Side-chain recognition between a minibinder and a GntR-type helix-turn-helix protein

A site that mixes charged and nonpolar groups poses a problem of balance: a binder must cover the nonpolar surface without stranding polar groups away from water. The target here, an HTH gntR-type domain-containing protein, presented such a mixture across helices, strands and loops.

Target sequence: MIIQLDLQSDVPIYTQLVNQIIEGIASGRLQLGEPLPSVRSLASDIGVNLHTVNKAYTILKQEGYIQVHRQKGVVVDPVAMPPITPEFREKQRRELRPIVAEAICRGMEKEELLRIVEEIHQEISRKE

Starting binder, 64 residues: GPDADARVYIVDGGVIIILAPNATEDDREIAAEIQRRVESGELTPEEALLELMMNNDVVELAEQ

Computed backbone of the complex, before any changes:
């Protein structure tokens, strides 16, 4: 598993970890039921604090992306990803609103913003 | 065995967690939090075992 952290970013490291693991699943680089390294092993491998990786894994478990399997340790959920709920839709709206507002303030046309979203979706969905 | 990252004993209403000699202060803090959550009733002993397995590569359920 390849993790690329931006230590210069204002984005918390645990958020970067959550985002990259979700993207790994969405892109197919991480398969359903695939084992992941333990918190201890991952923290050692990428050189970050143990509590940071623990927080990221706790979020992923709570949201339904990973499970702890007694024999295999940490695994990507072997059955399914979490469903699209009204709560998930509201969370997405909250997170996208400031991005859209800044784009409007900077004069970005709606069509360009939508094209960026389409390009990102294609990049993540492209299986290589 | 002696190579486990953590050994867990399930006792009456709780757990005893023994970490490997190379455990860091962060490892000890996480284990202590898990133990407190069992003692408070937030976690069952089985849930504590799974939390330890999330954090460590080799976790052994030890005999009493």
């Amino acid at each position: 598993m390849i993790i690329q952290l931006d230590l210069q970013s204002d984005v918390p490291i645990y958020t970067q970890l959550v985002n990259q693991i979700i993207e790994g699943i969405a892109s197919g680089r991480l398969q359903l039921g695939e084992p992941l390294p333990s918190v201890r092993s991952l923290a050692s491998d990428i050189g970050v604090n143990l509590h940071t990786v623990n927080k990221a894994y706790t979020i992923l478990k709570q949201e339904g992306y990973i499970q702890v399997h007694r024999q295999k340790g940490v695994v990507v959920d072997p059955v399914a990803m979490p469903p699209i709920t009204p709560e998930f839709r509201e969370k997405q709206r909250r997170e996208l609103r400031p991005i859209v507002a800044e784009a409007i303030c900077r004069g970005m046309e709606k069509e360009e913003l939508l094209r960026i979203v389409e390009e990102i979706h294609q990049e993540i969905s492209r299986k290589e | 065995g002696p190579d486990a990252d953590a050994r867990v004993y399930i006792v009456d209403g709780g757990v005893i967690i023994i970490l490997a000699p190379n455990a860091t202060e962060d490892d000890r803090e996480i284990a202590a939090e898990i133990q407190r959550r069992v003692e408070s009733g937030e976690l069952t002993p089985e849930e504590a075992l799974l939390e330890l397995m999330m954090n460590n590569d080799v976790v052994e359920l030890a005999e009493q």

None of these binders was made or assayed, and all structures and binding effects were computed.

In the starting model, the binder's first helix lay against target Leu50 and His51, and its second reached target Lys61, Val68 and Arg70. Binder Asn55 formed hydrogen bonds with target Asn54 and the backbone of target Arg40. Each trial mutated the working design, the best binder up to that point.

Trial 1. E46L and M54K altered the second helix. Binder Glu46 had formed a salt bridge with target Arg70, while binder Met54 lay against target Tyr57, Lys61, Val68 and Val74 and made a backbone hydrogen bond to target Val39. Predicted binding moved sharply downward, and no reliable pose emerged. A lysine would plausibly be costly in that largely nonpolar pocket, although the two mutations were not separated.

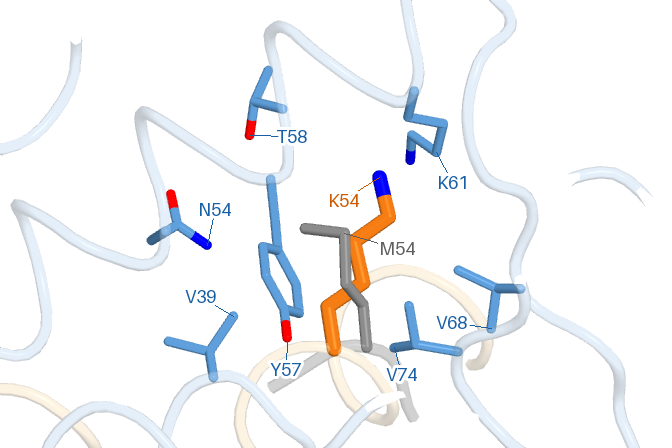
M54K overlaid on the earlier pose near target Tyr57, Lys61, Val68 and Val74, with the old side chain gray, the new one orange and target residues blue. In every panel, a dashed line is a polar contact in that particular model; a bond that most other predictions lack is treated as absent in the text.

Trial 2. M53I replaced a second-helix methionine that rested on target Arg70. The variant was a stronger predicted binder and became the working design. Binder Ile53 touched both Arg70 and Val68 of the target, and binder Glu29 gained packing against target His51. Branching near the backbone probably placed nonpolar surface where Val68 could meet it.

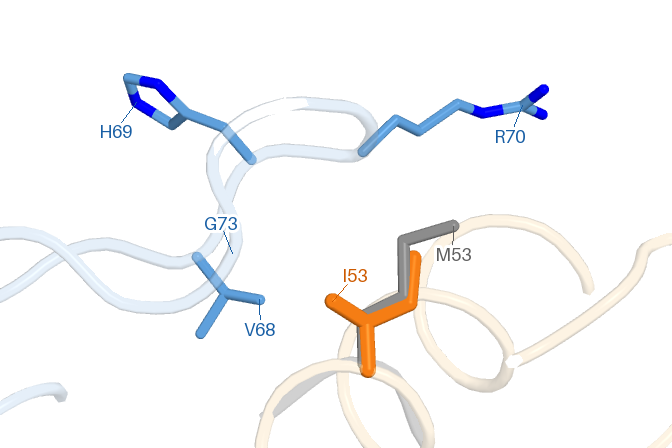
M53I with target Val68, His69, Arg70 and Gly73.

Trial 3. L50R and N56D changed the binder's second-helix Leu50, which touched target Val68, and its loop residue Asn56, which hydrogen-bonded to target Arg40. With both installed, the binder was predicted to be far inferior, and its placement became uncertain. Arginine may have been ill suited to a nonpolar contact flanked by positive target residues.

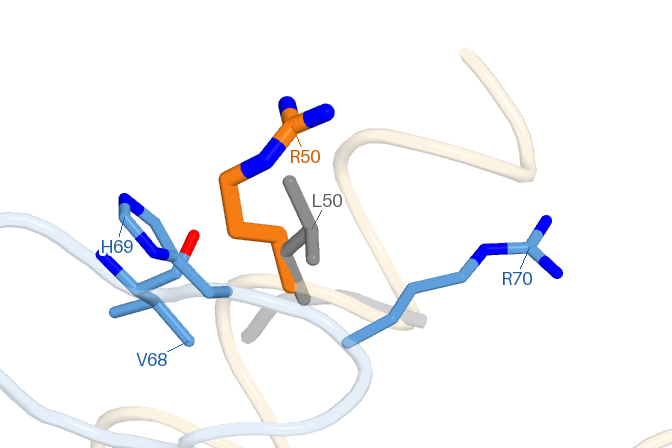
L50R overlaid on the earlier pose near target Val68, His69 and Arg70.

Trial 4. L50E and I53L changed two binder residues that shared target Val68, with Ile53 also touching target Arg70. In the prediction, this variant performed far worse than the working design and had no dependable pose. Introducing a charge while reshaping its neighbor may have disrupted the nonpolar patch.

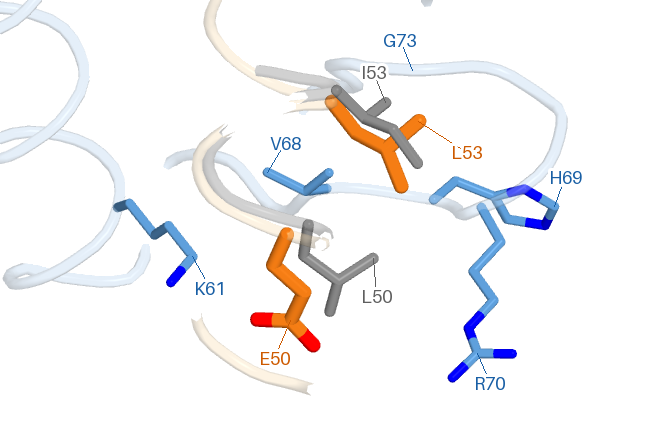
L50E and I53L with target Lys61, Val68 and Arg70.

Trial 5. L50Q and N56W replaced the binder's leucine on target Val68 and the asparagine bonded to target Arg40. Were the binder to take on both, the predicted result would be a large loss of binding. No trustworthy pose showed whether the polar glutamine, the bulky tryptophan or both were responsible.

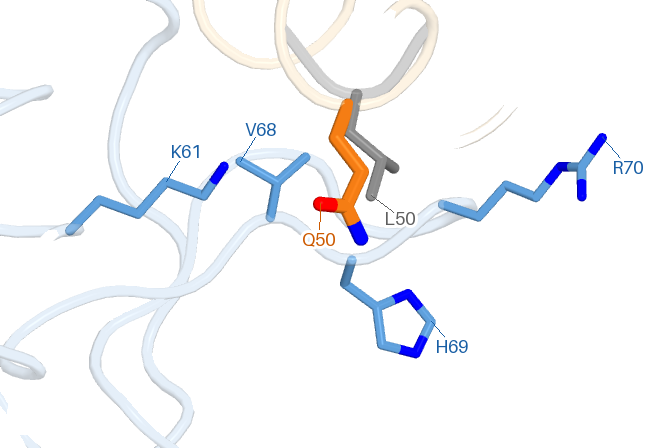
L50Q with target Lys61, Val68 and Arg70.

Trial 6. L50V shortened the binder's leucine on target Val68, and D57A removed a loop carboxylate that hydrogen-bonded to target Ser38. With these adopted, the target was expected to be held far more weakly. The pose was unresolved. Valine may have lacked the necessary reach, but the missing hydrogen bond could also have mattered.

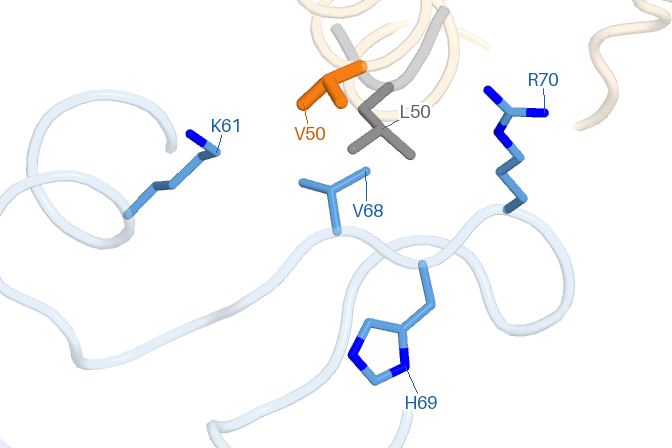
L50V with target Lys61, Val68 and Arg70.

Trial 7. G1S changed the binder's first residue, which had no stable contact with the target. Predicted binding moved in neither direction, and the mutation was not retained. Serine likewise found no partner, as was reasonable for a chain end outside the interface.

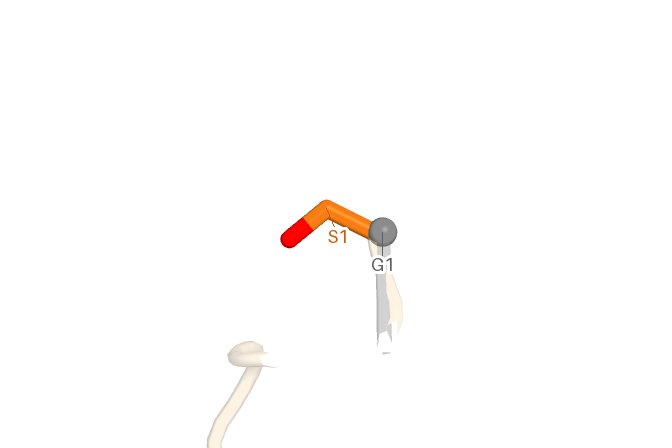
G1S, with no target residue close enough to be drawn.

Trial 8. D27E lengthened a first-helix aspartate paired with target Arg40, and I53V shortened the binder's isoleucine on target Val68 and Arg70. The variant was a comparable binder by prediction, so the working design stood. Binder Glu27 kept the salt bridge and lay against target Arg40 and Leu50, while binder Val53 kept target Val68 and traded Arg70 for Gly73. Binder Glu29 lost its packing on target His51, and binder Asn56 its bond to target Arg40. Preserving both charge and branching probably limited the net effect.

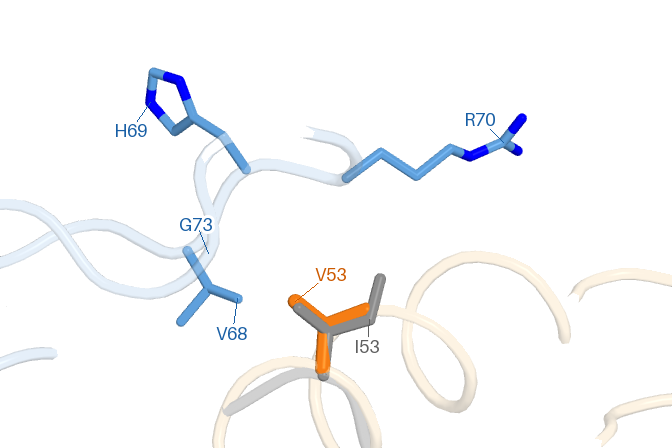
I53V with target Val68, Arg70 and Gly73.

Trial 9. D5G removed a binder loop's salt bridge to target Arg40, and L50A trimmed the binder's leucine on target Val68 to a methyl group. With both in place, the modelled binder proved far inferior and could not be positioned with confidence. The loss of an ion pair and of nonpolar surface could each have contributed.

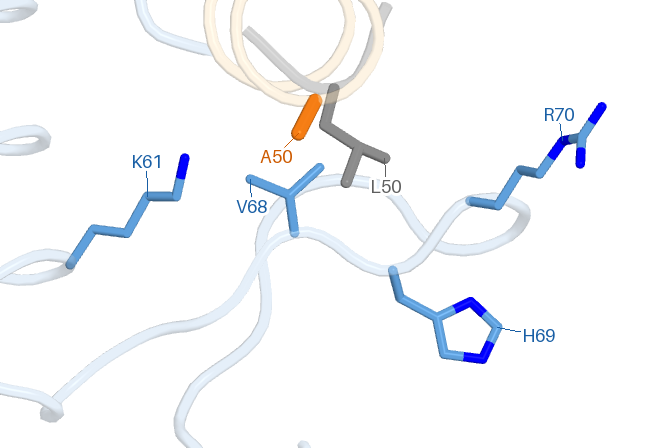
L50A with target Lys61, Val68 and Arg70.

Trial 10. N22D and N56F changed two binder loop residues: Asn22 had no steady partner, and Asn56 hydrogen-bonded to target Arg40. The variant was predicted to perform better and became the working design. Binder Asp22 formed a salt bridge with target Arg40, against which binder Phe56 and Asp27 now packed. Binder Ile53 added target Gly73, Glu60 replaced Glu46 as the binder's ionic partner for target Arg70, and binder Glu29 lost its packing on target His51. Arginine can pair with carboxylates along its edges while a ring covers its face, so either mutation might have helped.

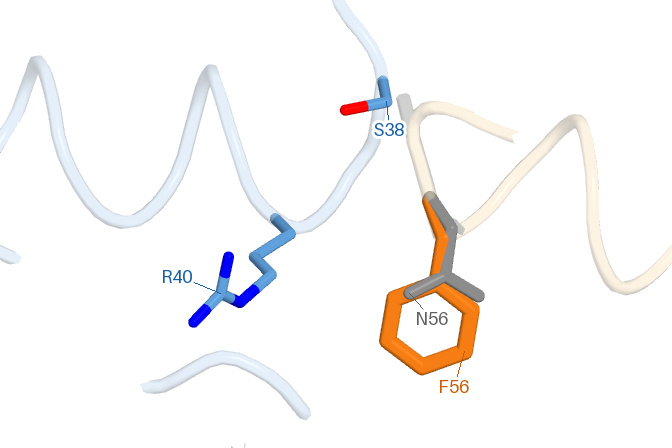
N56F with target Ser38 and Arg40.

Trial 11. I53L altered the binder's isoleucine on target Val68, Arg70 and Gly73, and E60D shortened a strand glutamate paired with target Arg70. Adopting them brought a predicted loss of binding. Binder Leu53 touched only Arg70, binder Asp60 had no lasting contact, and binder Leu50 lost its own contact with that arginine. Like methionine, leucine lacks a branch next to the backbone and missed target Val68, though the broken salt bridge might equally explain the decline.

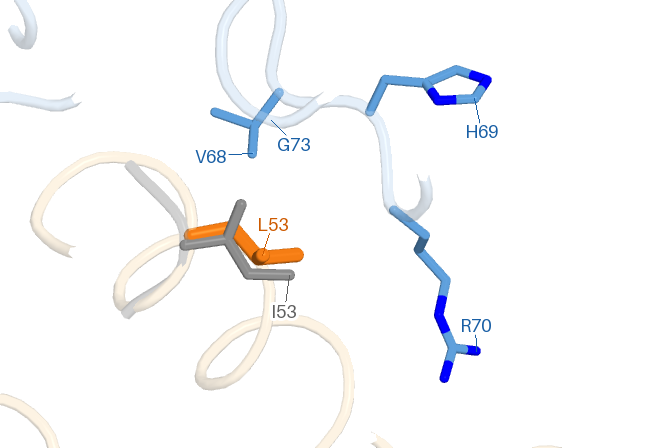
I53L with target Val68, Arg70 and Gly73.

Trial 12. F56Q replaced the binder's ring on target Arg40 with an amide. The target was then expected to be held more weakly. Binder Gln56 hydrogen-bonded to Arg40, and binder Glu46 regained target Arg70. However, binder Asp5 and Asp27 stopped packing on target Arg40, and binder Ile53 left target Gly73. The ring apparently organized this region better than a hydrogen bond did.

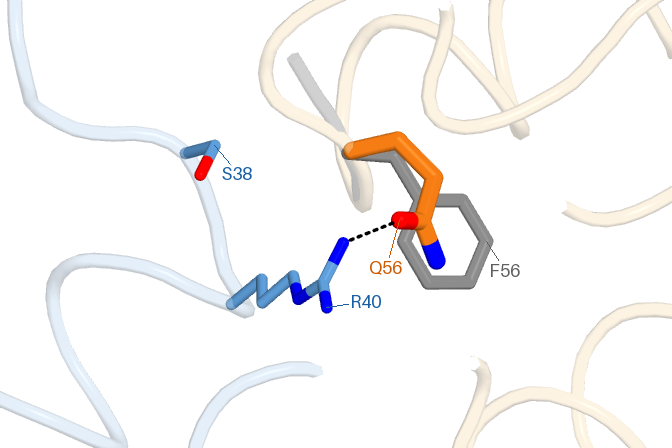
F56Q with target Ser38 and Arg40.

Trial 13. D27N neutralized the first-helix aspartate that lay against target Arg40 and formed a salt bridge with it. Computed binding turned steeply downward. Binder Asn27 only grazed target Arg40 and Leu50, and binder Asp22 also lost its salt bridge to the arginine. Because size scarcely changed, the missing charge was the likely cause.

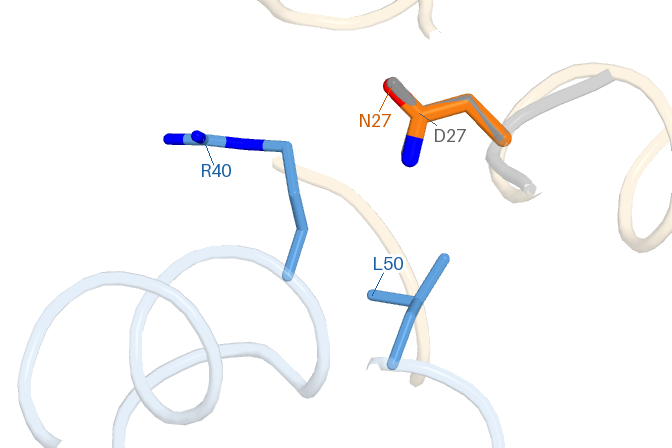
D27N with target Arg40 and Leu50.

Trial 14. G14E, in a binder strand, and R37Q, in the first helix, changed residues with no persistent target contact. The variant was a stronger predicted binder and became the working design. Neither new residue engaged the target, although binder Glu46 recovered its salt bridge to target Arg70. The contacts did not clearly explain the gain; a more negative binder may have suited this positively charged site.

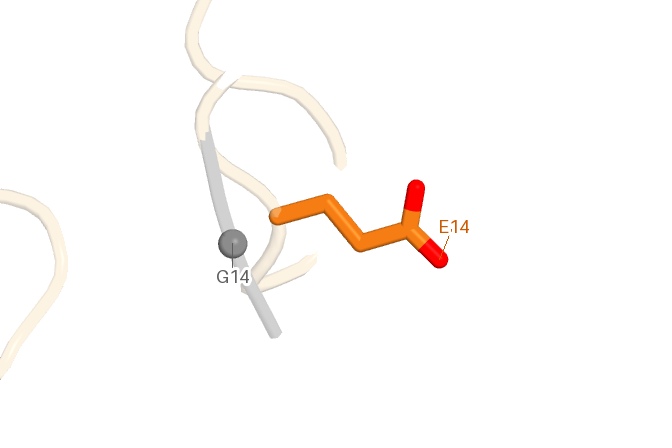
G14E, with no target residue within drawing range.

Trial 15. D27Q placed a longer, neutral side chain where binder Asp27 paired with target Arg40. With it installed, the binder was predicted to be inferior. Binder Gln27 rested on target Arg40 and Leu50, and binder Asp57 gained a salt bridge to Arg40, but binder Asp22 lost both its salt bridge and its backbone hydrogen bond to that residue. Glutamate had been tolerated here alongside I53V, suggesting that charge mattered more than length.

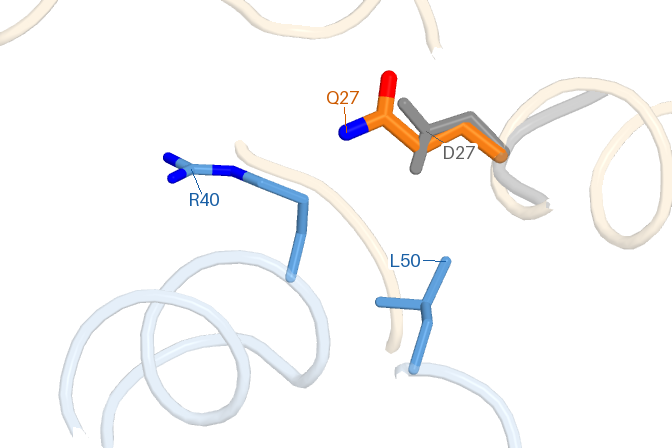
D27Q with target Arg40 and Leu50.

Trial 16. L50Q, this time alone, replaced the binder's leucine on target Val68 and Arg70. The variant performed worse than the working design in the prediction. Binder Gln50 retained only Val68, binder Asp26 lost its hydrogen bond to target Asn49, and binder Met54 lost contact with target Lys61. Together with the earlier paired mutations, this suggested that leucine's size and nonpolar character helped seat the binder.

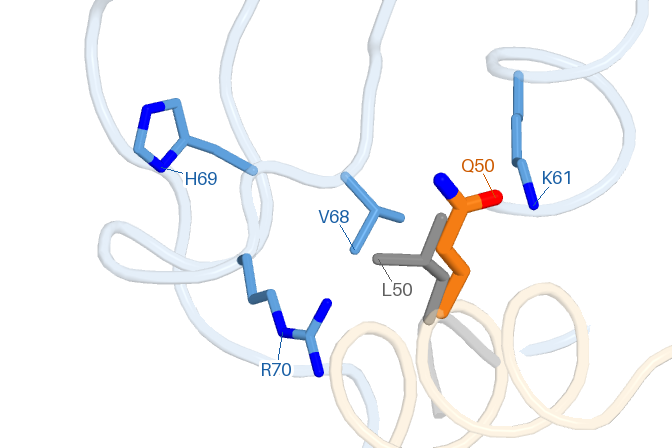
L50Q with target Lys61, Val68 and Arg70.

Trial 17. D5Y replaced a loop aspartate that packed and paired with target Arg40, and L49S replaced a second-helix leucine lying on target Arg70. The predicted result of taking on both was a loss of binding. Binder Tyr5 touched and hydrogen-bonded to Arg40, and binder Ser49 hydrogen-bonded to Arg70. Binder Asp22 lost its bonds to target Arg40, as did binder Asp26 its hydrogen bond to target His51. The new bonds apparently did not repay the lost charge and nonpolar contact.

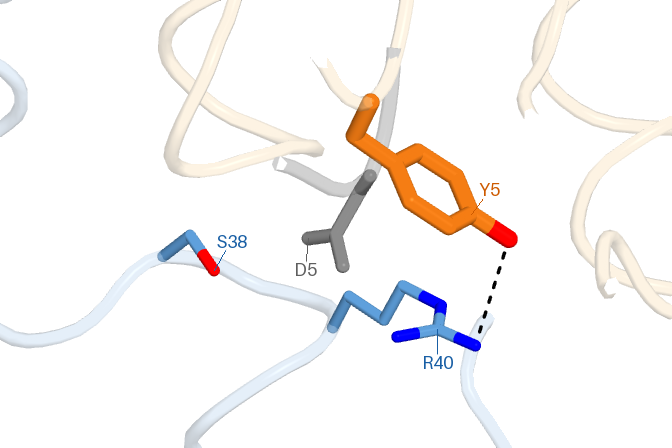
D5Y with target Ser38 and Arg40.

Trial 18. E46G removed the second-helix glutamate paired with target Arg70. The target was expected to be held about equally tightly, and the working design stayed unchanged. Binder Gly46 made no steady contact. The salt bridge was probably dispensable, perhaps because binder Glu60 also served that arginine.

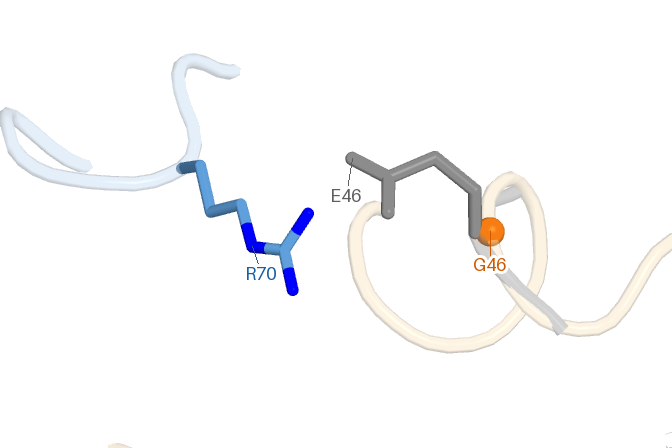
E46G with target Arg70.

Trial 19. E51T replaced a second-helix glutamate paired with target Lys61, and I53V shortened the binder's isoleucine on target Val68, Arg70 and Gly73. The predicted direction of binding was sharply downward. Binder Thr51 found no partner, and binder Val53 kept only Val68 and Gly73. Binder Asp26 lost its hydrogen bonds to target Asn49 and His51 and its packing on the histidine. Since valine had been tolerated in trial 8, the lost salt bridge was the likelier cause, though it was not isolated.

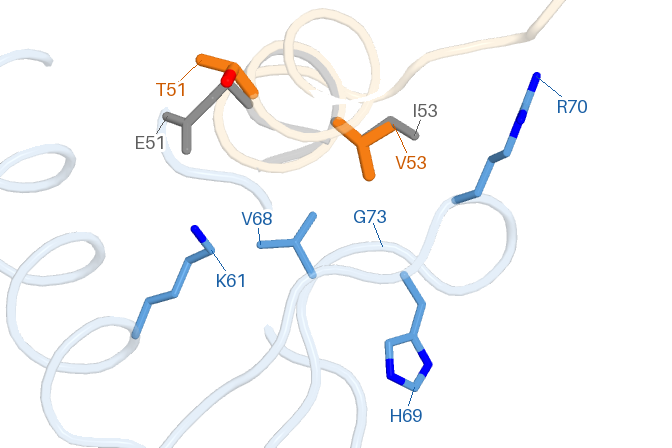
E51T and I53V with target Lys61, Val68, Arg70 and Gly73.

The best design overall came from trial 14 and carried G14E, N22D, R37Q, M53I and N56F. It had a confidently modelled interface and was predicted to bind far better than the starting design.

Final binder: GPDADARVYIVDGEVIIILAPDATEDDREIAAEIQRQVESGELTPEEALLELIMNFDVVELAEQ

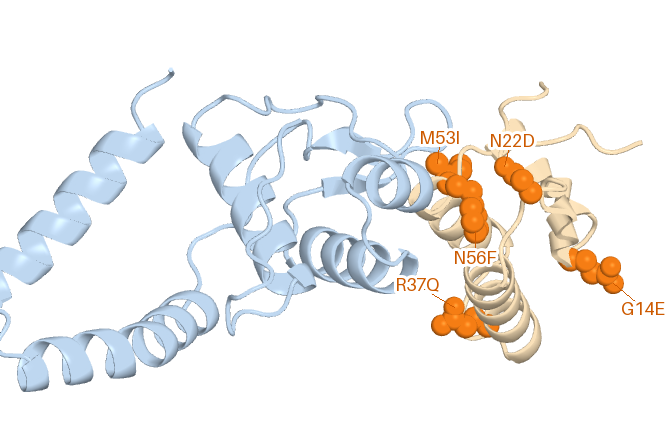
The final complex, with the target pale blue, the binder pale orange and side chains that differ from the start shown as orange spheres.

The predictions favored surrounding target Arg40 with carboxylates at binder positions 5, 22 and 27 and a phenylalanine at 56, with single mutations supporting the charge at 27 and the ring at 56. Around target Val68, they favored leucine at binder position 50, a β-branched residue such as isoleucine at 53 and, less certainly, methionine at 54. Binder Glu51 opposite target Lys61 appeared worth keeping, whereas binder Glu46 was expendable with Glu60 present. Binder Asp26, Glu29, Ile30 and Asn55 also carried the interface, but were never varied. The predictions disfavored amides at binder position 27, glutamine at 56 and, mostly on the evidence of paired mutations, polar or smaller replacements for binder Leu50.